The target is DNA-directed RNA polymerase subunit RPC12/RpoP from Pseudonocardiaceae.

Target sequence: MAGEQHASYADWQRTYGEYYDALPDRPGTACPNCGHHELRLVFVADESDRMGYAQFSCAHCGFGIHISLTTVPEGVEFEPITTPVEVLNARLPDFTLVHPPDAVDDDIEEVRF

Starting nanobody, numbered sequentially along its chain: QLQLVESGGGLVQAGGSLRLSCTASGSTEMMGWFRQGPGKEREFVAVIFVRFGKAYYVDSVKGRFTISRDNAKNTLYLQMNSLKSEDTAVYYCAARSAEDFTRWYWGKGTRVTVSS

Here is the predicted structure of the unmutated complex.
Amino acid sequence: MAGEQHASYADWQRTYGEYYDALPDRPGTACPNCGHHELRLVFVADESDRMGYAQFSCAHCGFGIHISLTTVPEGVEFEPITTPVEVLNARLPDFTLVHPPDAVDDDIEEVRF
Amino acid sequence: QLQLVESGGGLVQAGGSLRLSCTASGSTEMMGWFRQGPGKEREFVAVIFVRFGKAYYVDSVKGRFTISRDNAKNTLYLQMNSLKSEDTAVYYCAARSAEDFTRWYWGKGTRVTVSS
Repeated sequence: MAGEQHASYADWQRTYGEYYDALPDRPGTACPNCGHHELRLVFVADESDRMGYAQFSCAHCGFGIHISLTTVPEGVEFEPITTPVEVLNARLPDFTLVHPPDAVDDDIEEVRF
Repeated sequence: QLQLVESGGGLVQAGGSLRLSCTASGSTEMMGWFRQGPGKEREFVAVIFVRFGKAYYVDSVKGRFTISRDNAKNTLYLQMNSLKSEDTAVYYCAARSAEDFTRWYWGKGTRVTVSS
């Protein structure tokens, strides 16, 4: 149950897409792995273009994915990319990373604009 | 686990230039430079997304500093031009590992002193 990986990377990507598309509203999306409503999405981006990276995880089961490059929707808060690394390390969620299947090239992670 | 080794620090006169280098022991997603001046907190200087080549700078260094990377040598550079006394700091290389995206790693730093 909690703490075991049941969802694939593809399940996480699809769930991220649904969660992202609902922003800035609070999505009712359940964790693809454990079914609990404990999903967290944190953006780290630059103010000039609202682009950066994101981390999408479940606080209940502790799994999640990294989004290498994405755009923060209007009305959504983000951590400035200029934030000191010690502060980011303390604020960003600690989770077990779900890896993409097979390395097909560096650019297999979903990017949303 | 990811190890970062900085070099290139030193003493330089105001208006001068200096190039810092940082070699990473493994694959990186992002790399950047942070600095800590006397009596100050560590602050962001510049970062580059390794895959995409997109870079960001703190306002105070825009136009003077250029971050770049040699992919073949797995080496990050910071070209610092038109140096000012307020640029005096220990400069730290930082990176996010391609294996562990959840946190930043950083090196031991290299000292830059800008004399007037």

All structures and effects on binding described here are computed predictions, not measurements.

## Step 1: Positions 56 and 103

What does Y56W+R103N do to the starting nanobody?

Result: It brings a predicted loss, and the starting design remains the current lead. Binder Y56, at the edge of CDR2, lies against target D46, D49 and I81 and hydrogen-bonds to D49, while R103 in CDR3 touches target N89. The variant cannot be placed reliably on the target. Tryptophan lacks tyrosine's hydroxyl, which may matter, but either substitution could be responsible.

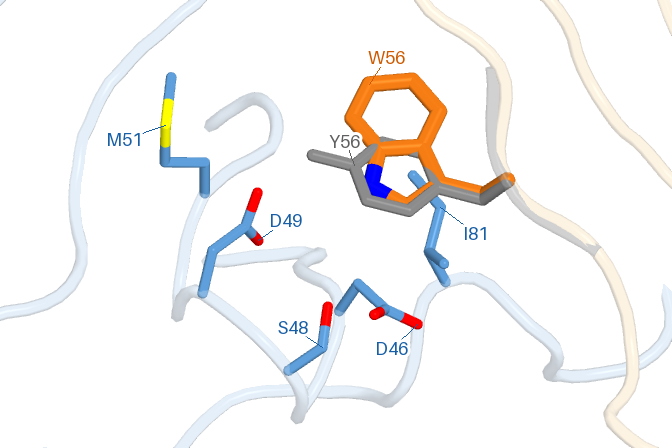
Y56W is overlaid on the earlier pose near target D46, D49 and I81, with the old side chain gray, the new one orange and target residues blue. Each close-up shows one of several predicted models, with close polar atoms joined by dashes; only those that persist from model to model count as bonds in the text.

## Step 2: Positions 101 and 104

How does F101N+W104F, which alters two aromatic residues in CDR3, compare?

Result: A loss is predicted. Binder F101 rests on target H66 and L97 and W104 on target V85 and L88, with backbone hydrogen bonds to target Q55 and N89, respectively. Both replacements offer less nonpolar surface, a plausible cost, although the variant's position is too uncertain to show new contacts.

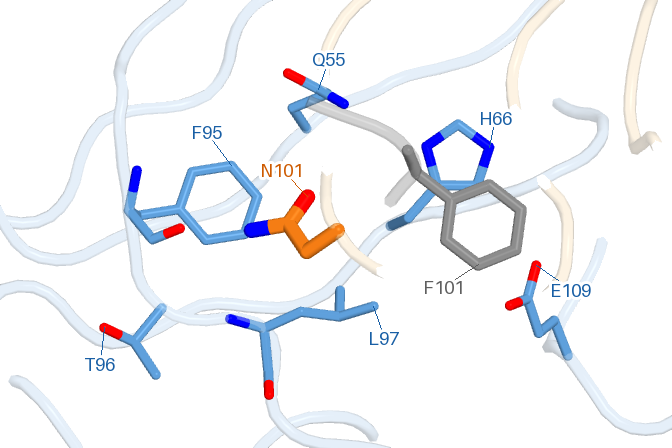
F101N is laid onto the earlier pose beside target Q55, H66 and L97.

## Step 3: Position 30

What happens with M30I alone, in CDR1?

Result: The predicted gain is large, and this variant becomes the current lead. Isoleucine sits against target Y53, as methionine did. Elsewhere, binder A94 now touches target V85, while binder V47 and Y56 lose touch with target I81. A stiffer, branched side chain may steady the loop against the tyrosine ring, but the contacts alone do not explain so large an effect.

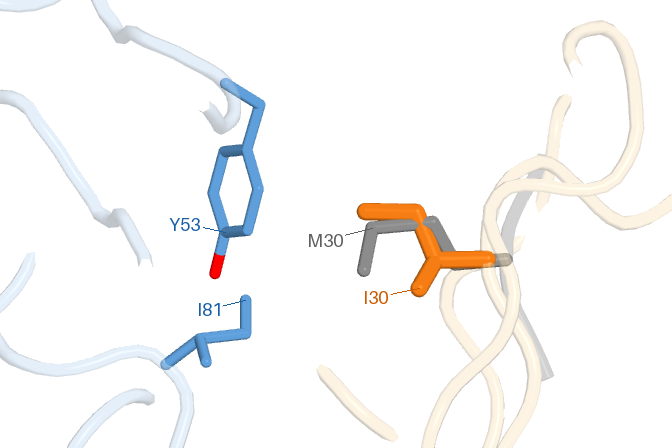
M30I is shown with target Y53 and I81.

## Step 4: Positions 52 and 99

With I30 in place, what is the effect of F52L+E99D?

Result: This pair gives a large predicted loss. Binder F52 in CDR2 covers target S68 and L69, whereas leucine reaches only L69. Binder E99 grazes target L97 and H99, and the shorter aspartate grazes only H99. Contacts from binder F49 to target Y53 and from binder A94 to target V85 also disappear, suggesting a looser fit beyond the two substituted sites.

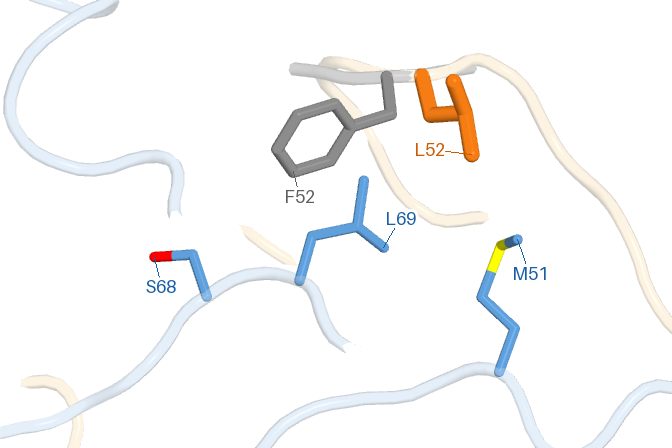
F52L appears beside target M51, S68 and L69.

## Step 5: Position 49

How does the current lead respond to F49S in CDR2?

Result: It suffers a large predicted loss. The binder's F49 ring nestles against target G52, Y53 and L69, and with serine no dependable binding arrangement emerges. A small polar side chain probably cannot fill this largely nonpolar patch.

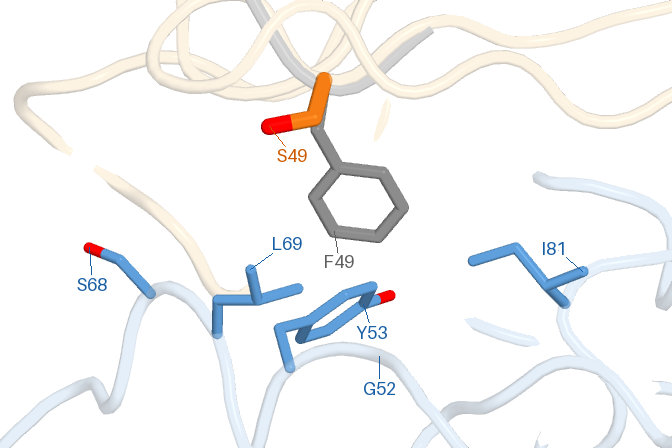
F49S is superimposed on the earlier pose near target G52, Y53 and L69.

## Step 6: Positions 56 and 96

What follows from Y56H+R96D?

Result: A large predicted loss follows, and the modelled complex is uncertain. In the current lead, Y56 contacts target D46 and hydrogen-bonds to target D49, while R96 in CDR3 leans on target Y53. Histidine may be too short to keep that bond, and aspartate lacks arginine's long aliphatic stem. Their effects cannot be separated here.

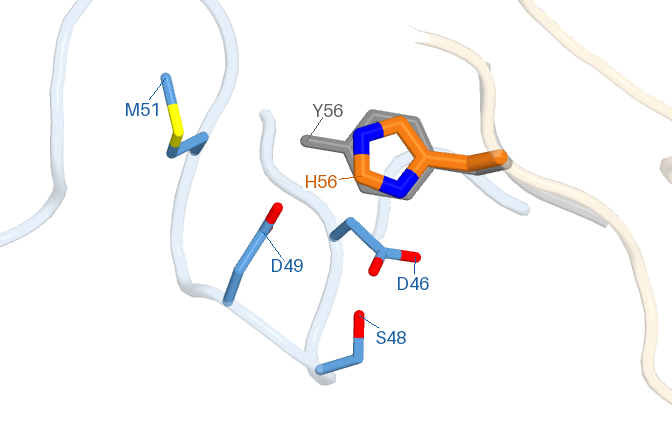
Y56H is drawn with target D46, S48 and D49.

## Step 7: Positions 96 and 104

Where does R96N+W104H stand against the current lead?

Result: It falls far behind, with a large predicted loss. Binder R96 touches target Y53, and W104 in this lead hydrogen-bonds to that same tyrosine while keeping its contacts with target V85, L88 and N89. The variant has no trustworthy placement. Two smaller polar residues probably leave much of this surface uncovered.

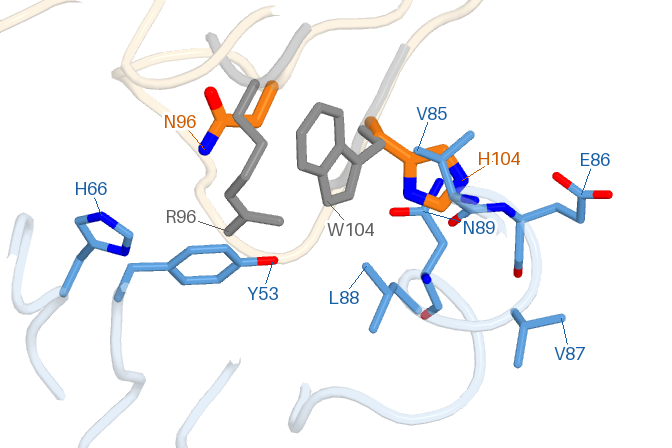
R96N+W104H is overlaid on the earlier pose with target Y53, V85, L88 and N89.

## Step 8: Position 52

What does F52N do by itself?

Result: This single substitution causes a large predicted loss. It removes the binder ring that lies over target S68 and L69, and the nanobody no longer settles convincingly on the target. A polar amide is likely a poor partner for the leucine side chain.

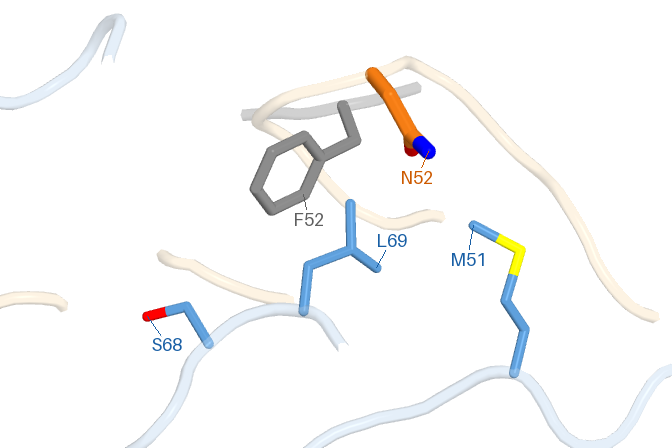
F52N is shown next to target S68 and L69.

## Step 9: Positions 52 and 101

How does F52T+F101Y fare, with a hydroxyl introduced at each site?

Result: The predicted loss is large, with no reliable new contacts to inspect. Threonine gives up the ring that meets target S68 and L69, and tyrosine adds a polar tip to the ring that meets target H66 and L97. Given step 8, the change at binder position 52 could be enough, so this says little about tyrosine at 101.

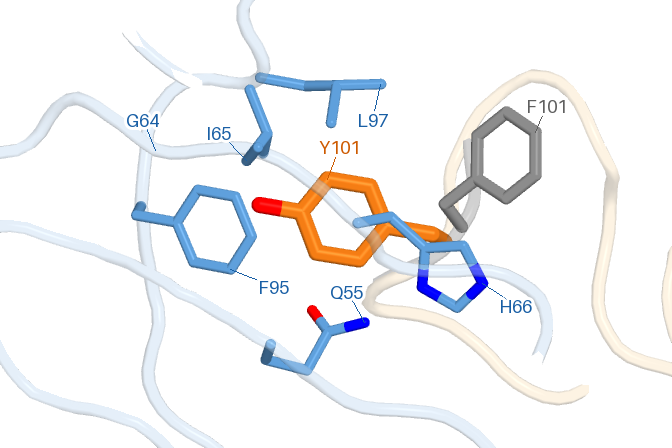
F101Y is laid onto the earlier pose near target Q55, H66 and L97.

## Step 10: Positions 29 and 52

What comes of the two charge changes in E29R+F52E?

Result: They produce a large predicted loss, and the nanobody docks differently. In the current lead, E29 in CDR1 hydrogen-bonds to target H66 and S68, and F52 covers target S68 and L69. In the variant, R29 forms a salt bridge with target D21, while E52 hydrogen-bonds to target Y20 and touches T71. These new polar contacts apparently do not make up for the original fit.

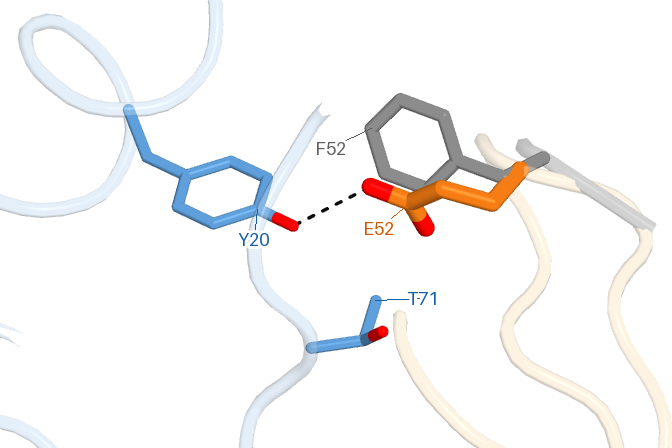
F52E is shown with target Y20 and T71, with the old binder laid onto the new pose.

## Step 11: Positions 101 and 104

What if F101W+W104N moves the tryptophan along CDR3?

Result: A large loss is predicted, and the binding geometry becomes unclear. Asparagine is unlikely to span target Y53, V85 and L88 as binder W104 does, and a bulkier ring at 101 may crowd target H66 and L97. Every replacement of W104 so far accompanies a predicted loss, though always alongside another substitution.

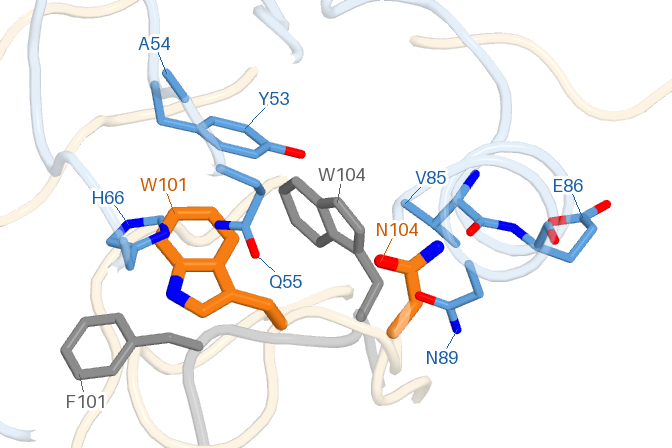
F101W+W104N is superimposed on the earlier pose among target Y53, H66, V85 and N89.

## Step 12: Positions 52 and 103

How does the combination F52L+R103T compare?

Result: It shows a large predicted loss and lacks a well-defined pose. Binder R103 only brushes target N89, whereas F52 sits firmly on target S68 and L69. F52L is shared with step 4, making it the likelier cause and suggesting that this site needs the ring's size or shape as well as its nonpolar character.

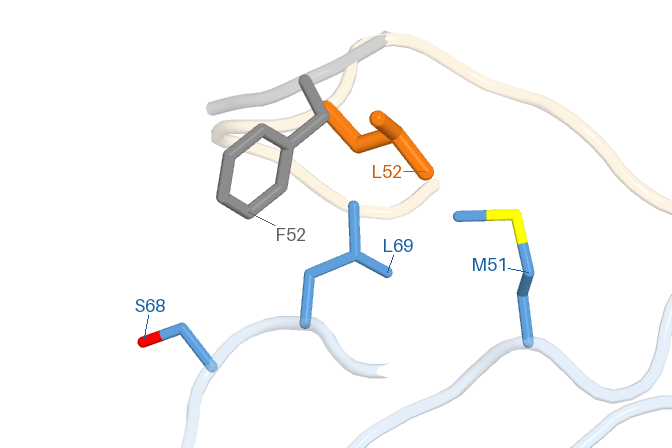
F52L is overlaid on the earlier pose beside target M51, S68 and L69.

## Step 13: Positions 97 and 101

What does S97D+F101P do in CDR3?

Result: It yields a predicted gain, and both substitutions join M30I in the current lead. Proline keeps phenylalanine's contacts with target H66 and L97 and makes backbone hydrogen bonds to target Q55 and H66, which the previous lead lacks. Binder residue 97 has no consistent target contact before or after. Proline may hold the backbone in a shape suited to those bonds, although an indirect contribution from D97 remains possible.

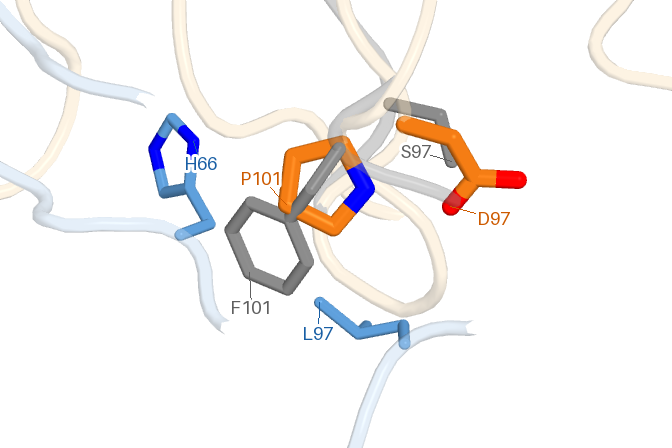
S97D+F101P is drawn with target H66 and L97.

## Step 14: Positions 49 and 54

What is the effect of F49W+K54N in CDR2?

Result: Predicted binding is essentially unchanged, so the current lead stays. Binder W49 keeps the contacts with target G52, Y53, L69 and I81 and adds a hydrogen bond to the backbone of target S68. Replacing K54 removes a salt bridge to target D49 and contact with target M51, leaving asparagine just grazing L69. Binder F52 also loses target S68. Benefits and costs may cancel, or each may be small.

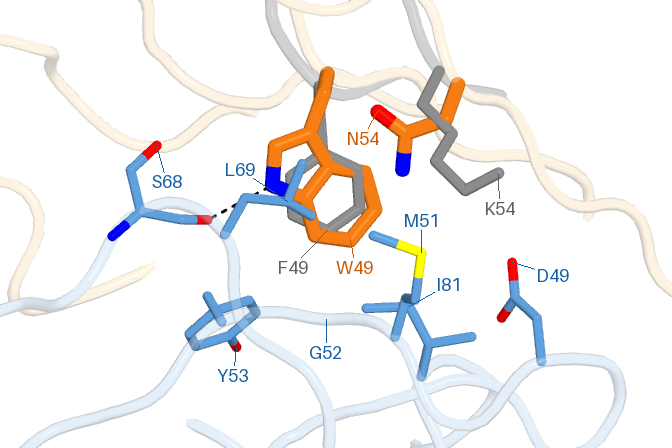
F49W+K54N appears with target D49, M51, Y53, S68 and L69.

## Step 15: Positions 94 and 100

How does CDR3 respond to A94V+D100P?

Result: The outcome is a predicted loss. Valine touches target V85 as alanine did, and P100 lies against target L97 and H99, where aspartate only skimmed L97. However, binder P101 loses its backbone bond to target Q55 and its packing against H66, and binder R42 loses its salt bridge to target E86. Adjacent prolines or added bulk at the loop's base may shift the fit.

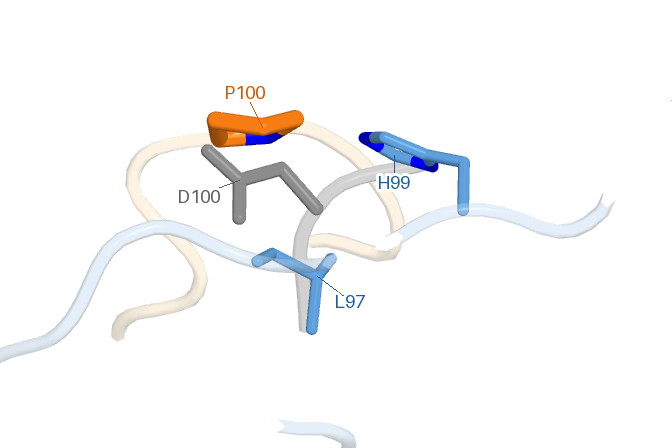
D100P is shown beside target L97 and H99.

## Step 16: Positions 56 and 94

Where does Y56N+A94M leave the design?

Result: It incurs a large predicted loss, with no secure placement on the target. Asparagine probably cannot reproduce binder Y56's contact with target D46 and hydrogen bond to D49. Methionine may also be too long for the space where binder A94 meets target V85. Either could account for the outcome.

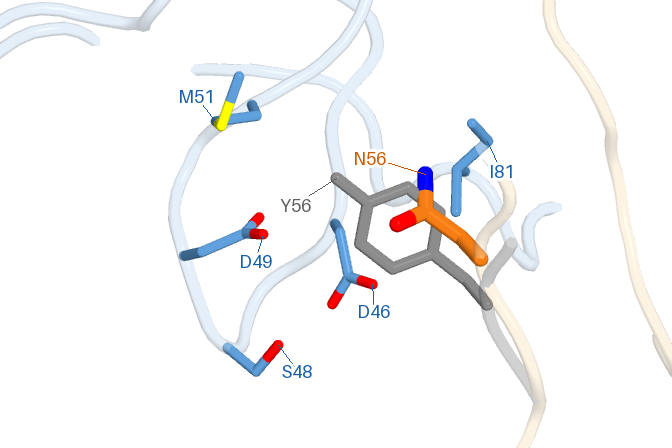
Y56N is drawn near target D46, D49 and M51.

## Step 17: Positions 96 and 99

What happens when R96M+E99V replaces two charged CDR3 residues with nonpolar ones?

Result: A gain is predicted, and both substitutions enter the current lead. Methionine keeps arginine's contact with target Y53. Binder V99 makes a backbone hydrogen bond to target H99, where glutamate made only glancing contact with L97 and H99. Methionine preserves a long side chain without the charge, which may suit the tyrosine better than the short polar residues of steps 6 and 7. Neither substitution is tested alone, so the credit belongs to the pair.

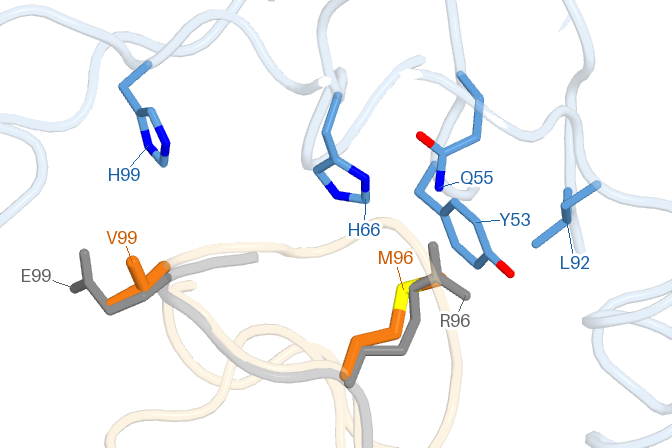
R96M+E99V is shown with target Y53 and H99.

## The resulting design

The best design overall is M30I+R96M+S97D+E99V+F101P, a large predicted gain over the start, with a confidently modelled interface.

Final sequence: QLQLVESGGGLVQAGGSLRLSCTASGSTEIMGWFRQGPGKEREFVAVIFVRFGKAYYVDSVKGRFTISRDNAKNTLYLQMNSLKSEDTAVYYCAAMDAVDPTRWYWGKGTRVTVSS

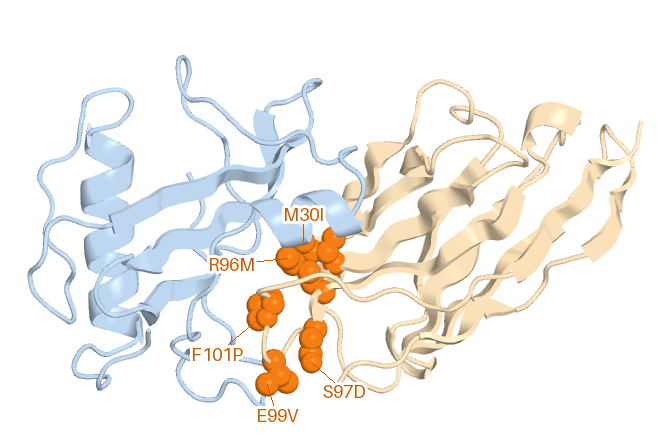
The whole final complex shows the target in pale blue and the binder in pale orange, with side chains that differ from the start as orange spheres.

## What does this target want from a binder?

The predictions favor nonpolar cover over target Y53 and L69: isoleucine at binder position 30, an aromatic ring at 49 and phenylalanine at 52. These positions have the clearest evidence, from single substitutions. Paired substitutions support keeping binder Y56 against target D46 and D49, and binder W104 across target Y53, V85 and L88. Around these, the best design retains a hydrogen bond from binder E29 to target S68, and salt bridges from binder K54 and R42 to target D49 and E86, respectively.

In CDR3, the predictions favor M96 with V99 and D97 with P101, combinations that preserve packing while adding backbone hydrogen bonds to target Q55, H66 and H99. They disfavor giving up the rings at binder positions 49 and 52. With less certainty about the individual cause, they also disfavor replacing Y56 or W104, short polar residues at 96, added bulk at 94 and a second proline at 100.